# Side chains at a nanobody interface with HigA

The target is a bacterial addiction module antidote protein of the HigA family.

Target sequence: MITKRKPRHPGELIKRQYLEPLNMTITELAEILNVSRKTVSEIVNEQASVTPNMALRLARAFQTTPELWLNLQQKYDVWCAANESEAWKEISPINLQTC

Starting nanobody sequence: QVQLVESGGALVQPGGSLRLSCAASGFTSGVSTMRWYRQAPGKEREWVAGILLVLGRISYEDSVEGRFTISRDDARNTVYLQMNSLKPEDTAVYYCTKIQPPPGEIGPIEYWGQGTQVTVSS

Computed backbone of the complex, before any changes:
């Protein structure tokens, strides 16, 4: 699950696989999604997360599943958390066996 | 099955006019961009005009702006290129493209028509 290489943020997928091929601007995507330009810009620039509501909007606009966006976001977030601290590594597994 | 069919190419005199059509069939609704490209013999293919269909944003290559007009008929799923004040340098095969996300897949696919020949000569 946690890889050595940083996973791609969903904003990179939006930028490289949708905005660039469609010759669509951040402002235009914001208009299509009925959200502010700032909202879209922050996601595309990897400064904000794709929420479940945004995942639904993206899925409707681009004919994907919402899970595509949420899974990408989850992988990115877990990787970032795992590399920001090591406190989670100090937790001992719970022993569910009894003798 | 998706299909793009261009039509309307012909031989015309300099200063004349033509209207090209690009009929799209088999596409689902959704965000898409349609574009016109042209390719003269021995030259690279060049972009001419485009329309982002969901928002209606139109753009033109500088050398055709003011002479060419892109328009649409949504009821017929057709995009047009009205070409006025034609010059010999407009001689080319004109291609229509559509860029659209396919259902259930990542990223849009670019579809191309067969091309229609426009010849401008005196």
């Amino acid at each position: 699950m946690i890889t050595k290489r940083k996973p791609r943020h969903p904003g990179e997928l939006i930028k490289r696989q949708y905005l660039e091929p469609l010759n669509m601007t951040i402002t235009e995507l914001a208009e299509i999604l009925n959200v502010s330009r700032k909202t879209v810009s922050e996601i595309v620039n990897e400064q904000a997360s794709v929420t479940p509501n945004m995942a639904l909007r993206l899925a409707r606009a681009f004919q994907t599943t919402p899970e595509l966006w949420l899974n990408l976001q989850q992988k990115y977030d877990v990787w970032c958390a795992a590399n920001e601290s090591e406190a989670w590594k100090e937790i001992s597994p719970i022993n569910l066996q009894t003798c | 099955q998706v299909q793009l069919v261009e039509s309307g190419g012909a031989l015309v005199q300099p200063g004349g006019s033509l209207r090209l059509s690009c009929a799209a069939s088999g596409f689902t609704s959704g965000v898409s961009t349609m574009r016109w490209y042209r390719q003269a013999p021995g030259k690279e293919r060049e972009w001419v005009a485009g329309i982002l269909l969901v928002l209606g944003r139109i753009s033109y290559e500088d050398s055709v702006e003011g002479r060419f007009t892109i328009s649409r008929d949504d009821a017929r799923n057709t995009v047009y290129l009205q070409m006025n004040s034609l010059k010999p340098e407009d001689t080319a095969v004109y291609y229509c493209t559509k860029i659209q996300p396919p259902p259930g897949e990542i990223g849009p696919i670019e579809y191309w028509g067969q091309g229609t020949q426009v010849t401008v000569s005196s």

All structures and outcomes here are computed predictions, and none comes from an experiment.

## CDR2 and CDR3 against the target helices

The first mutant changes R to K at position 57, numbering sequentially along each chain. This CDR2 arginine hydrogen-bonds to the backbone of target N23 and lies against target E28, forming a salt bridge. The substitution probably impairs binding in the model, so the starting design remains the parent sequence, on which the next mutant is built. Lysine keeps those interactions, although binder V54 loses its packing on target I32. The contacts at 57 do not themselves explain the loss.

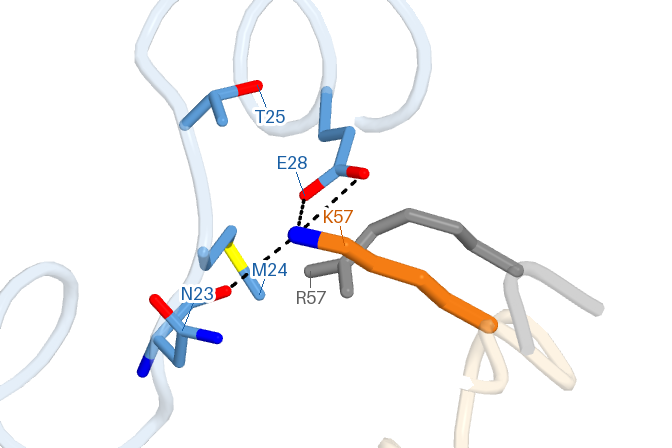
R to K at position 57 beside target N23, M24, T25 and E28, with the old side chain gray, the new one orange and target residues blue. These views use one predicted model apiece and draw its polar contacts as dashes; some don't hold up in repeat predictions, and the text doesn't count them.

Next come P to N at position 102 and G to I at position 107, both in CDR3. P102 has no consistent partner, and G107 only grazes target Q17. Introduced together, they give a predicted affinity that is severely compromised, and both are dropped. The mutant cannot be placed reliably on the target. A bulky side chain at 107 may crowd the loop, but the two effects cannot be separated.

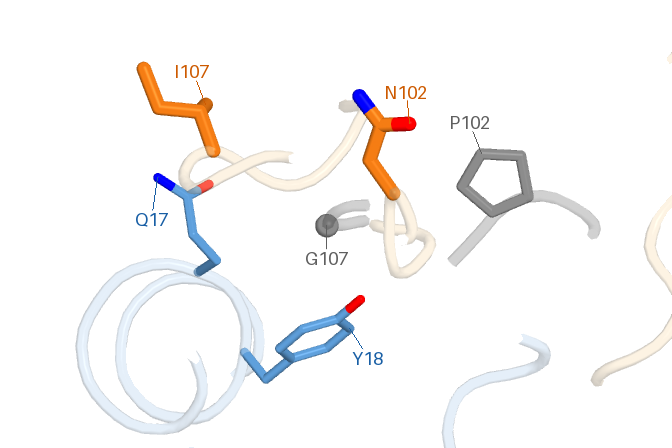
P to N at 102 and G to I at 107, overlaid on the parent pose near target Q17 and Y18.

In CDR2, L to Y at position 55 replaces a leucine resting on target E28 and I32. Predicted binding after the substitution is weaker, and leucine stays. Tyrosine still meets E28 and hydrogen-bonds to target E31, but it leaves I32. That hydrophobic contact seems to be worth more than the new bond and the contacts gained in CDR3.

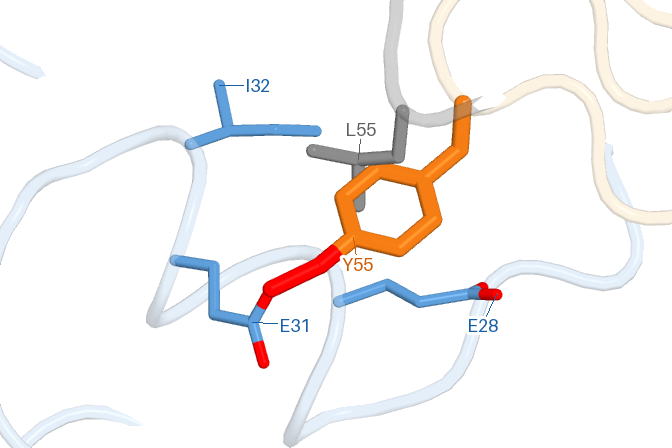
L to Y at position 55, with target E28, E31 and I32.

I to V at position 106 shortens a CDR3 side chain that sits against target L13. This probably makes no difference to modelled binding, and the parent sequence keeps isoleucine. Valine touches target L13 and L68, so a slightly smaller aliphatic group appears to serve this hydrophobic patch about as well.

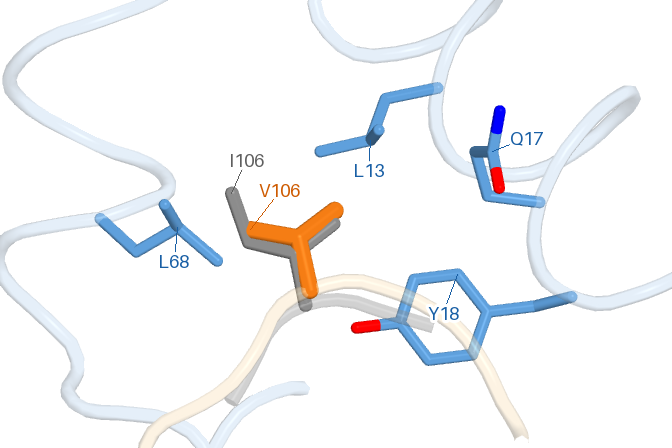
I to V at position 106, with target L13, Q17, Y18 and L68.

Near the start of CDR3, I to K at position 99 alters a residue packed against target P21 and L22. Lysine gives a computed affinity that is compromised, and it is not kept. No dependable bound structure emerges, but the likely cost is pressing a charge against nonpolar side chains that cannot replace its lost water.

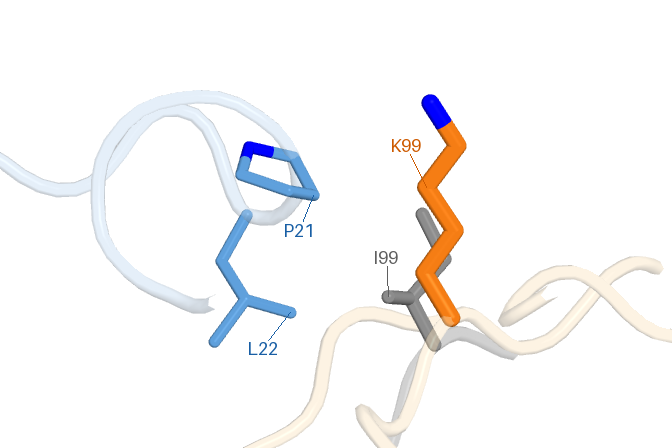
I to K at position 99, with target P21 and L22.

## Around the target loops at M24 and Q63

The next mutant combines S to G at position 32 with R to P at position 57. S32 in CDR1 brushes target L22, while R57 holds target N23 and E28. Binding after these substitutions is predicted to be far weaker, and neither is retained. There is no trustworthy pose to inspect. Proline cannot supply arginine's hydrogen bond or salt bridge, and glycine may loosen CDR1, so either could contribute.

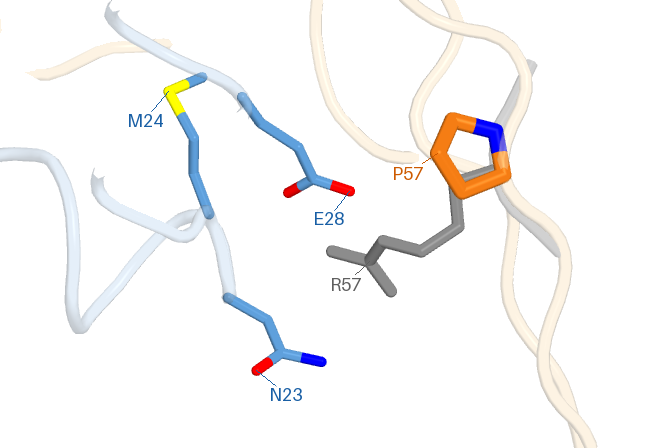
R to P at position 57, overlaid on the parent pose near target N23, M24 and E28.

T to Q at position 28 changes a CDR1 residue with no lasting target contact. It is expected to make no real difference to binding, and threonine stays. Glutamine just reaches target Q63, apparently too lightly to matter.

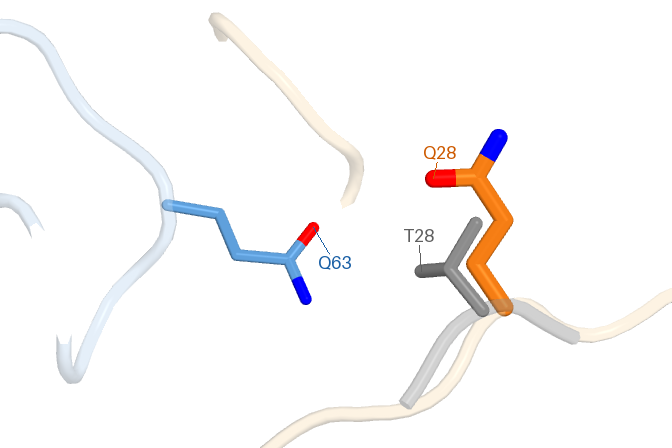
T to Q at position 28, with target Q63.

L to I at position 52 moves the branch point of a CDR2 side chain lying on target M24. In the binder, this gives a reduced predicted affinity, so leucine remains. The mutant's placement is uncertain. Since the two residues match in size and are similarly hydrophobic, shape is the likely issue: branching next to the backbone may not fit here.

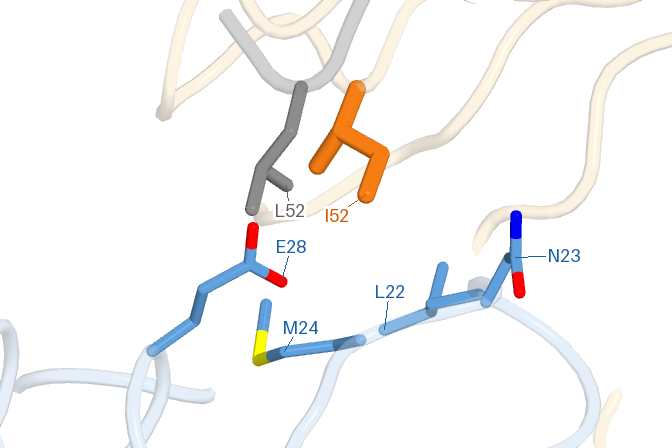
L to I at position 52, with target L22, N23, M24 and E28.

## CDR3 and CDR1 around target Y18, L22 and F62

P to I at position 103 comes with G to P at position 107. The old residues only skim target Q63 and Q17, respectively. Computed binding afterwards is about the same, and the parent sequence is unchanged. I103 has no stable contact, and P107 still skims Q17. The binder shifts, bringing its P102 onto target Y18 and its P108 onto Q17, while its R57 loses packing on target E28. Gains and losses may cancel, and glycine is evidently not indispensable at 107.

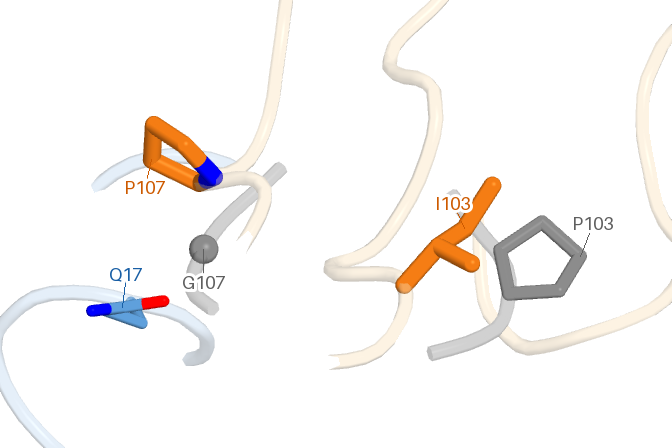
P to I at 103 and G to P at 107 near target Q17, with the old binder overlaid on the new pose.

In CDR1, V to I at position 31 adds a carbon to a side chain touching target L22. The substitution probably improves binding in the model, and this mutant becomes the parent sequence. Isoleucine keeps L22 and also reaches target M24, I32, A61 and F62. It seems to fill a hydrophobic recess that valine leaves partly empty.

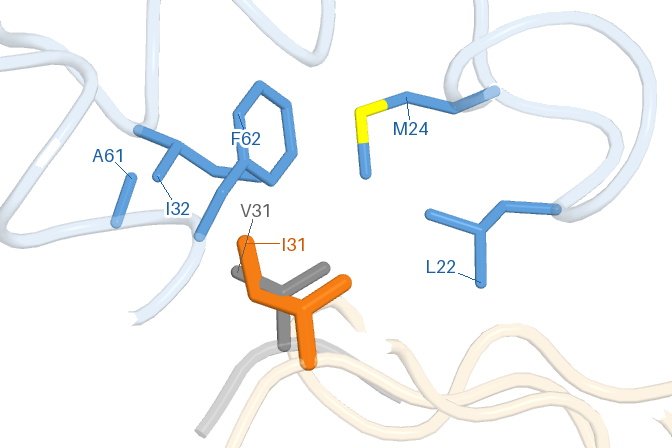
V to I at position 31, with target L22, M24, I32, A61 and F62.

Next are G to A at position 104 and G to Y at position 107. In the new parent sequence, the G104 backbone hydrogen-bonds to the backbone of target Q63, and that of G107 to target Y18. The pair gives a predicted affinity that is badly compromised, and it is discarded. No convincing complex is obtained. Where the backbone approaches the target this closely, added side chains may clash or distort the turn. Both mutants with a large residue at 107 fare poorly, unlike the one with compact proline, though each carries a second substitution.

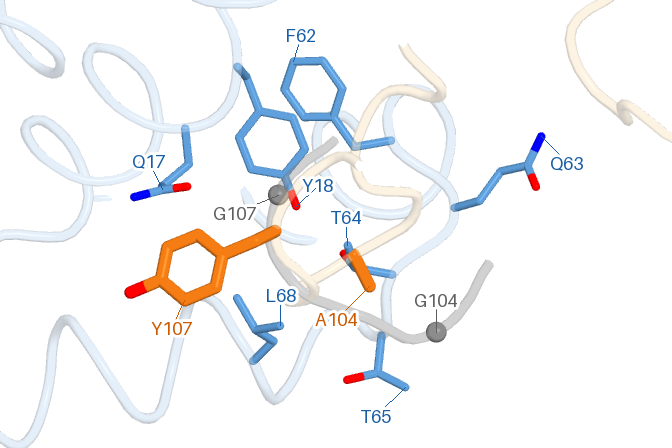
G to A at 104 and G to Y at 107, overlaid on the parent pose near target Q17, Y18, F62 and Q63.

P to V at position 108 replaces a CDR3 ring lying against target Q17 and P21. Binding after this substitution is predicted to be stronger, and valine joins the parent sequence. It packs against target P21 and L22, while binder P101 gains packing on target F62 and a backbone hydrogen bond to Q63. Binder S29 loses its bond to Q63, and I99 its contact with P21. Trading a polar neighbour for leucine plausibly suits valine, and removing the ring may let the loop settle.

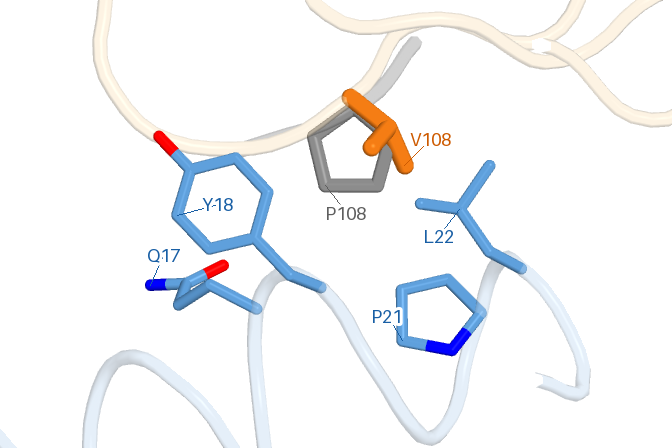
P to V at position 108, with target Q17, Y18, P21 and L22.

The following mutant has T to V at position 33 and V to I at position 54. Binder T33 touches target L22 and hydrogen-bonds to its backbone, while V54 rests on target I32. Together they probably improve modelled binding, and both are carried forward. Each keeps its packing partner, though the hydrogen bond goes and binder I31 loses contact with L22. Better nonpolar coverage could explain the gain, but neither substitution can be credited alone.

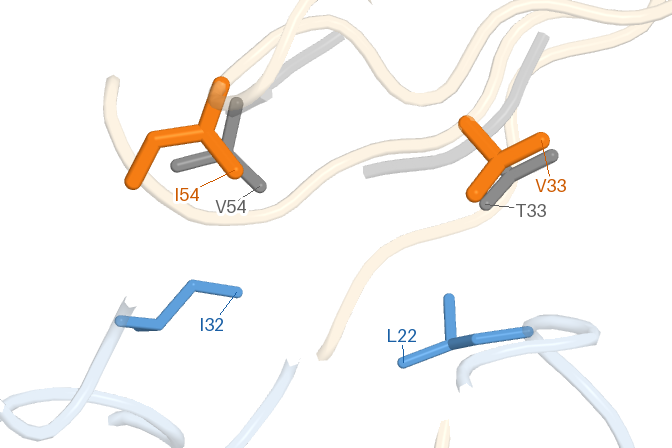
T to V at 33 and V to I at 54, with target L22 and I32.

## The CDR3 tip, its flanks and the CDR2 edge

P to D at position 102 is paired with E to R at position 105. Both old residues lightly touch target F62 and Q63, and E105 also grazes target Y18 and T64. Introduced into the binder, they give an improved predicted affinity and enter the parent sequence. D102 stays peripheral, while R105 hydrogen-bonds to Y18 through its backbone. Binder P103 now meets target Q63 and I106 reaches target W69, though binder T28 and P101 lose their bonds to Q63. With no new salt bridge to the target, a reseated loop is the likelier explanation.

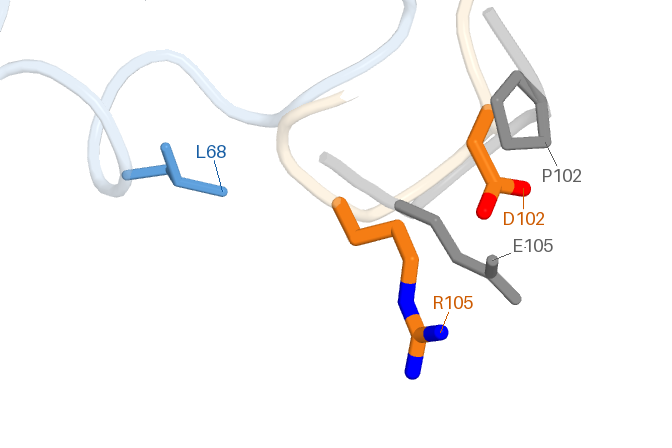
P to D at 102 and E to R at 105, with target L68.

Next come P to V at position 101 and I to D at position 106. P101 lies on target Y18 and F62, and I106 nestles among target L13, Q17, Y18, L68, W69 and L72. Predicted binding afterwards is much weaker, and the parent sequence stands. V101 retains proline's partners and adds target Q63, but D106 keeps only L13, and binder R105 and V108 lose their interactions with Y18. A carboxylate in a hydrophobic pocket is the main suspect, although it is not tested alone.

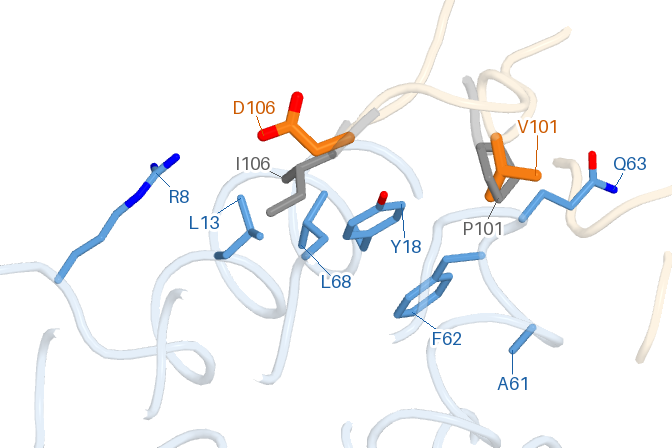
P to V at 101 and I to D at 106, with target L13, Y18, F62, Q63 and L68.

R to K at position 57 now returns alongside V to P at position 108. R57 bonds to target N23 and E28, and V108 covers target Y18, P21 and L22. The combination is expected to impair binding greatly and is not kept. Lysine touches E28 without the salt bridge or the bond to N23. Proline keeps P21 and L22, but binder positions 101, 105 and 108 lose their interactions with Y18, and G104 its bond to target Q63. Both substitutions probably contribute, since each restores the less favored residue of an earlier single comparison.

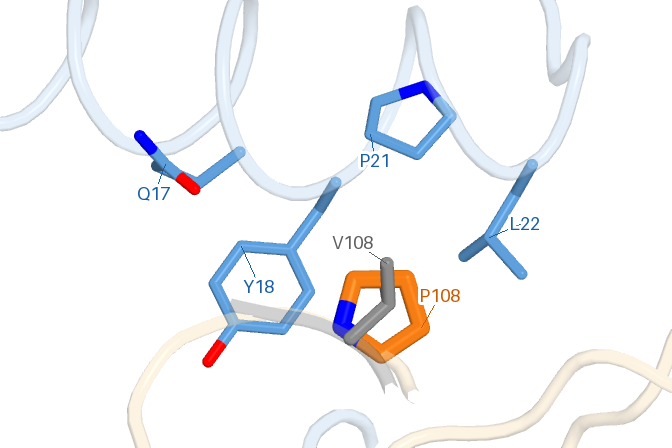
V to P at position 108, with target Q17, Y18, P21 and L22.

R to H at position 105 changes a residue whose backbone bonds to target Y18. Histidine gives a computed affinity that is essentially conserved, and arginine stays. The bond persists, which suggests that the backbone matters more here than arginine's charge.

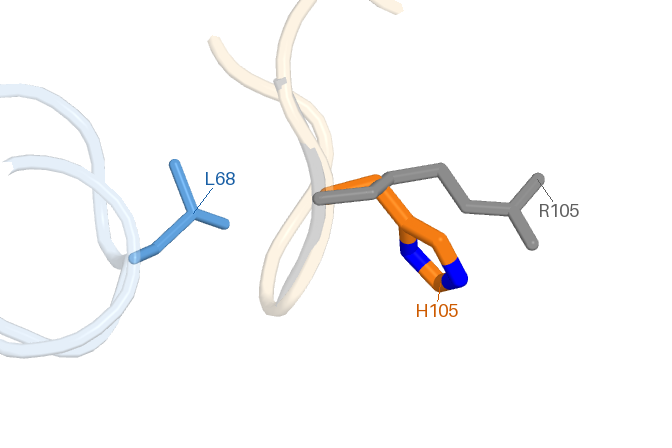
R to H at position 105, with target L68.

## The whole interface

The best design overall is predicted to bind far better than the start. It carries V to I at 31, T to V at 33, V to I at 54, P to D at 102, E to R at 105 and P to V at 108.

Final nanobody sequence: QVQLVESGGALVQPGGSLRLSCAASGFTSGISVMRWYRQAPGKEREWVAGILLILGRISYEDSVEGRFTISRDDARNTVYLQMNSLKPEDTAVYYCTKIQPDPGRIGVIEYWGQGTQVTVSS

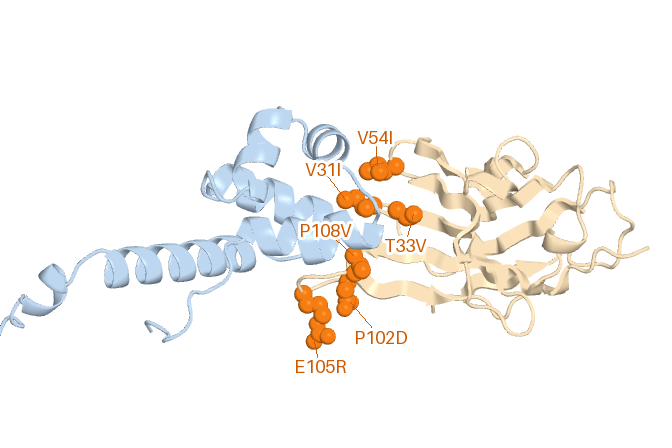
The final complex, with the target pale blue, the binder pale orange and side chains that differ from the start as orange spheres.

The predictions favor a largely aliphatic binding face with closely matched shapes. In CDR1, that means isoleucine at 31 against target I32, A61 and F62, and valine at 33 on target L22. In CDR2, it means leucine at 52 on target M24, with isoleucine at 54 and leucine at 55 on target I32. In CDR3, I99 and V108 cover target P21 and L22, P101 lies on target Y18 and F62, and a branched hydrophobic residue at 106 occupies the pocket around target L13 and L68.

The favored polar contacts mostly involve backbone. Binder R35 bonds to the main chain of target P21 and L22, and binder R57 to that of target N23 while pairing with E28. The binder's own backbone holds target Q63 from position 104, and target Y18 from 105 and 107.

Binder positions 28 and 105 appear to allow some variation. The predictions argue against lysine at 57 or 99, isoleucine at 52 and tyrosine at 55. Less certainly, because the evidence comes from paired substitutions, they also disfavor proline at 57, a negative charge at 106 and added bulk around the glycines at 104 and 107.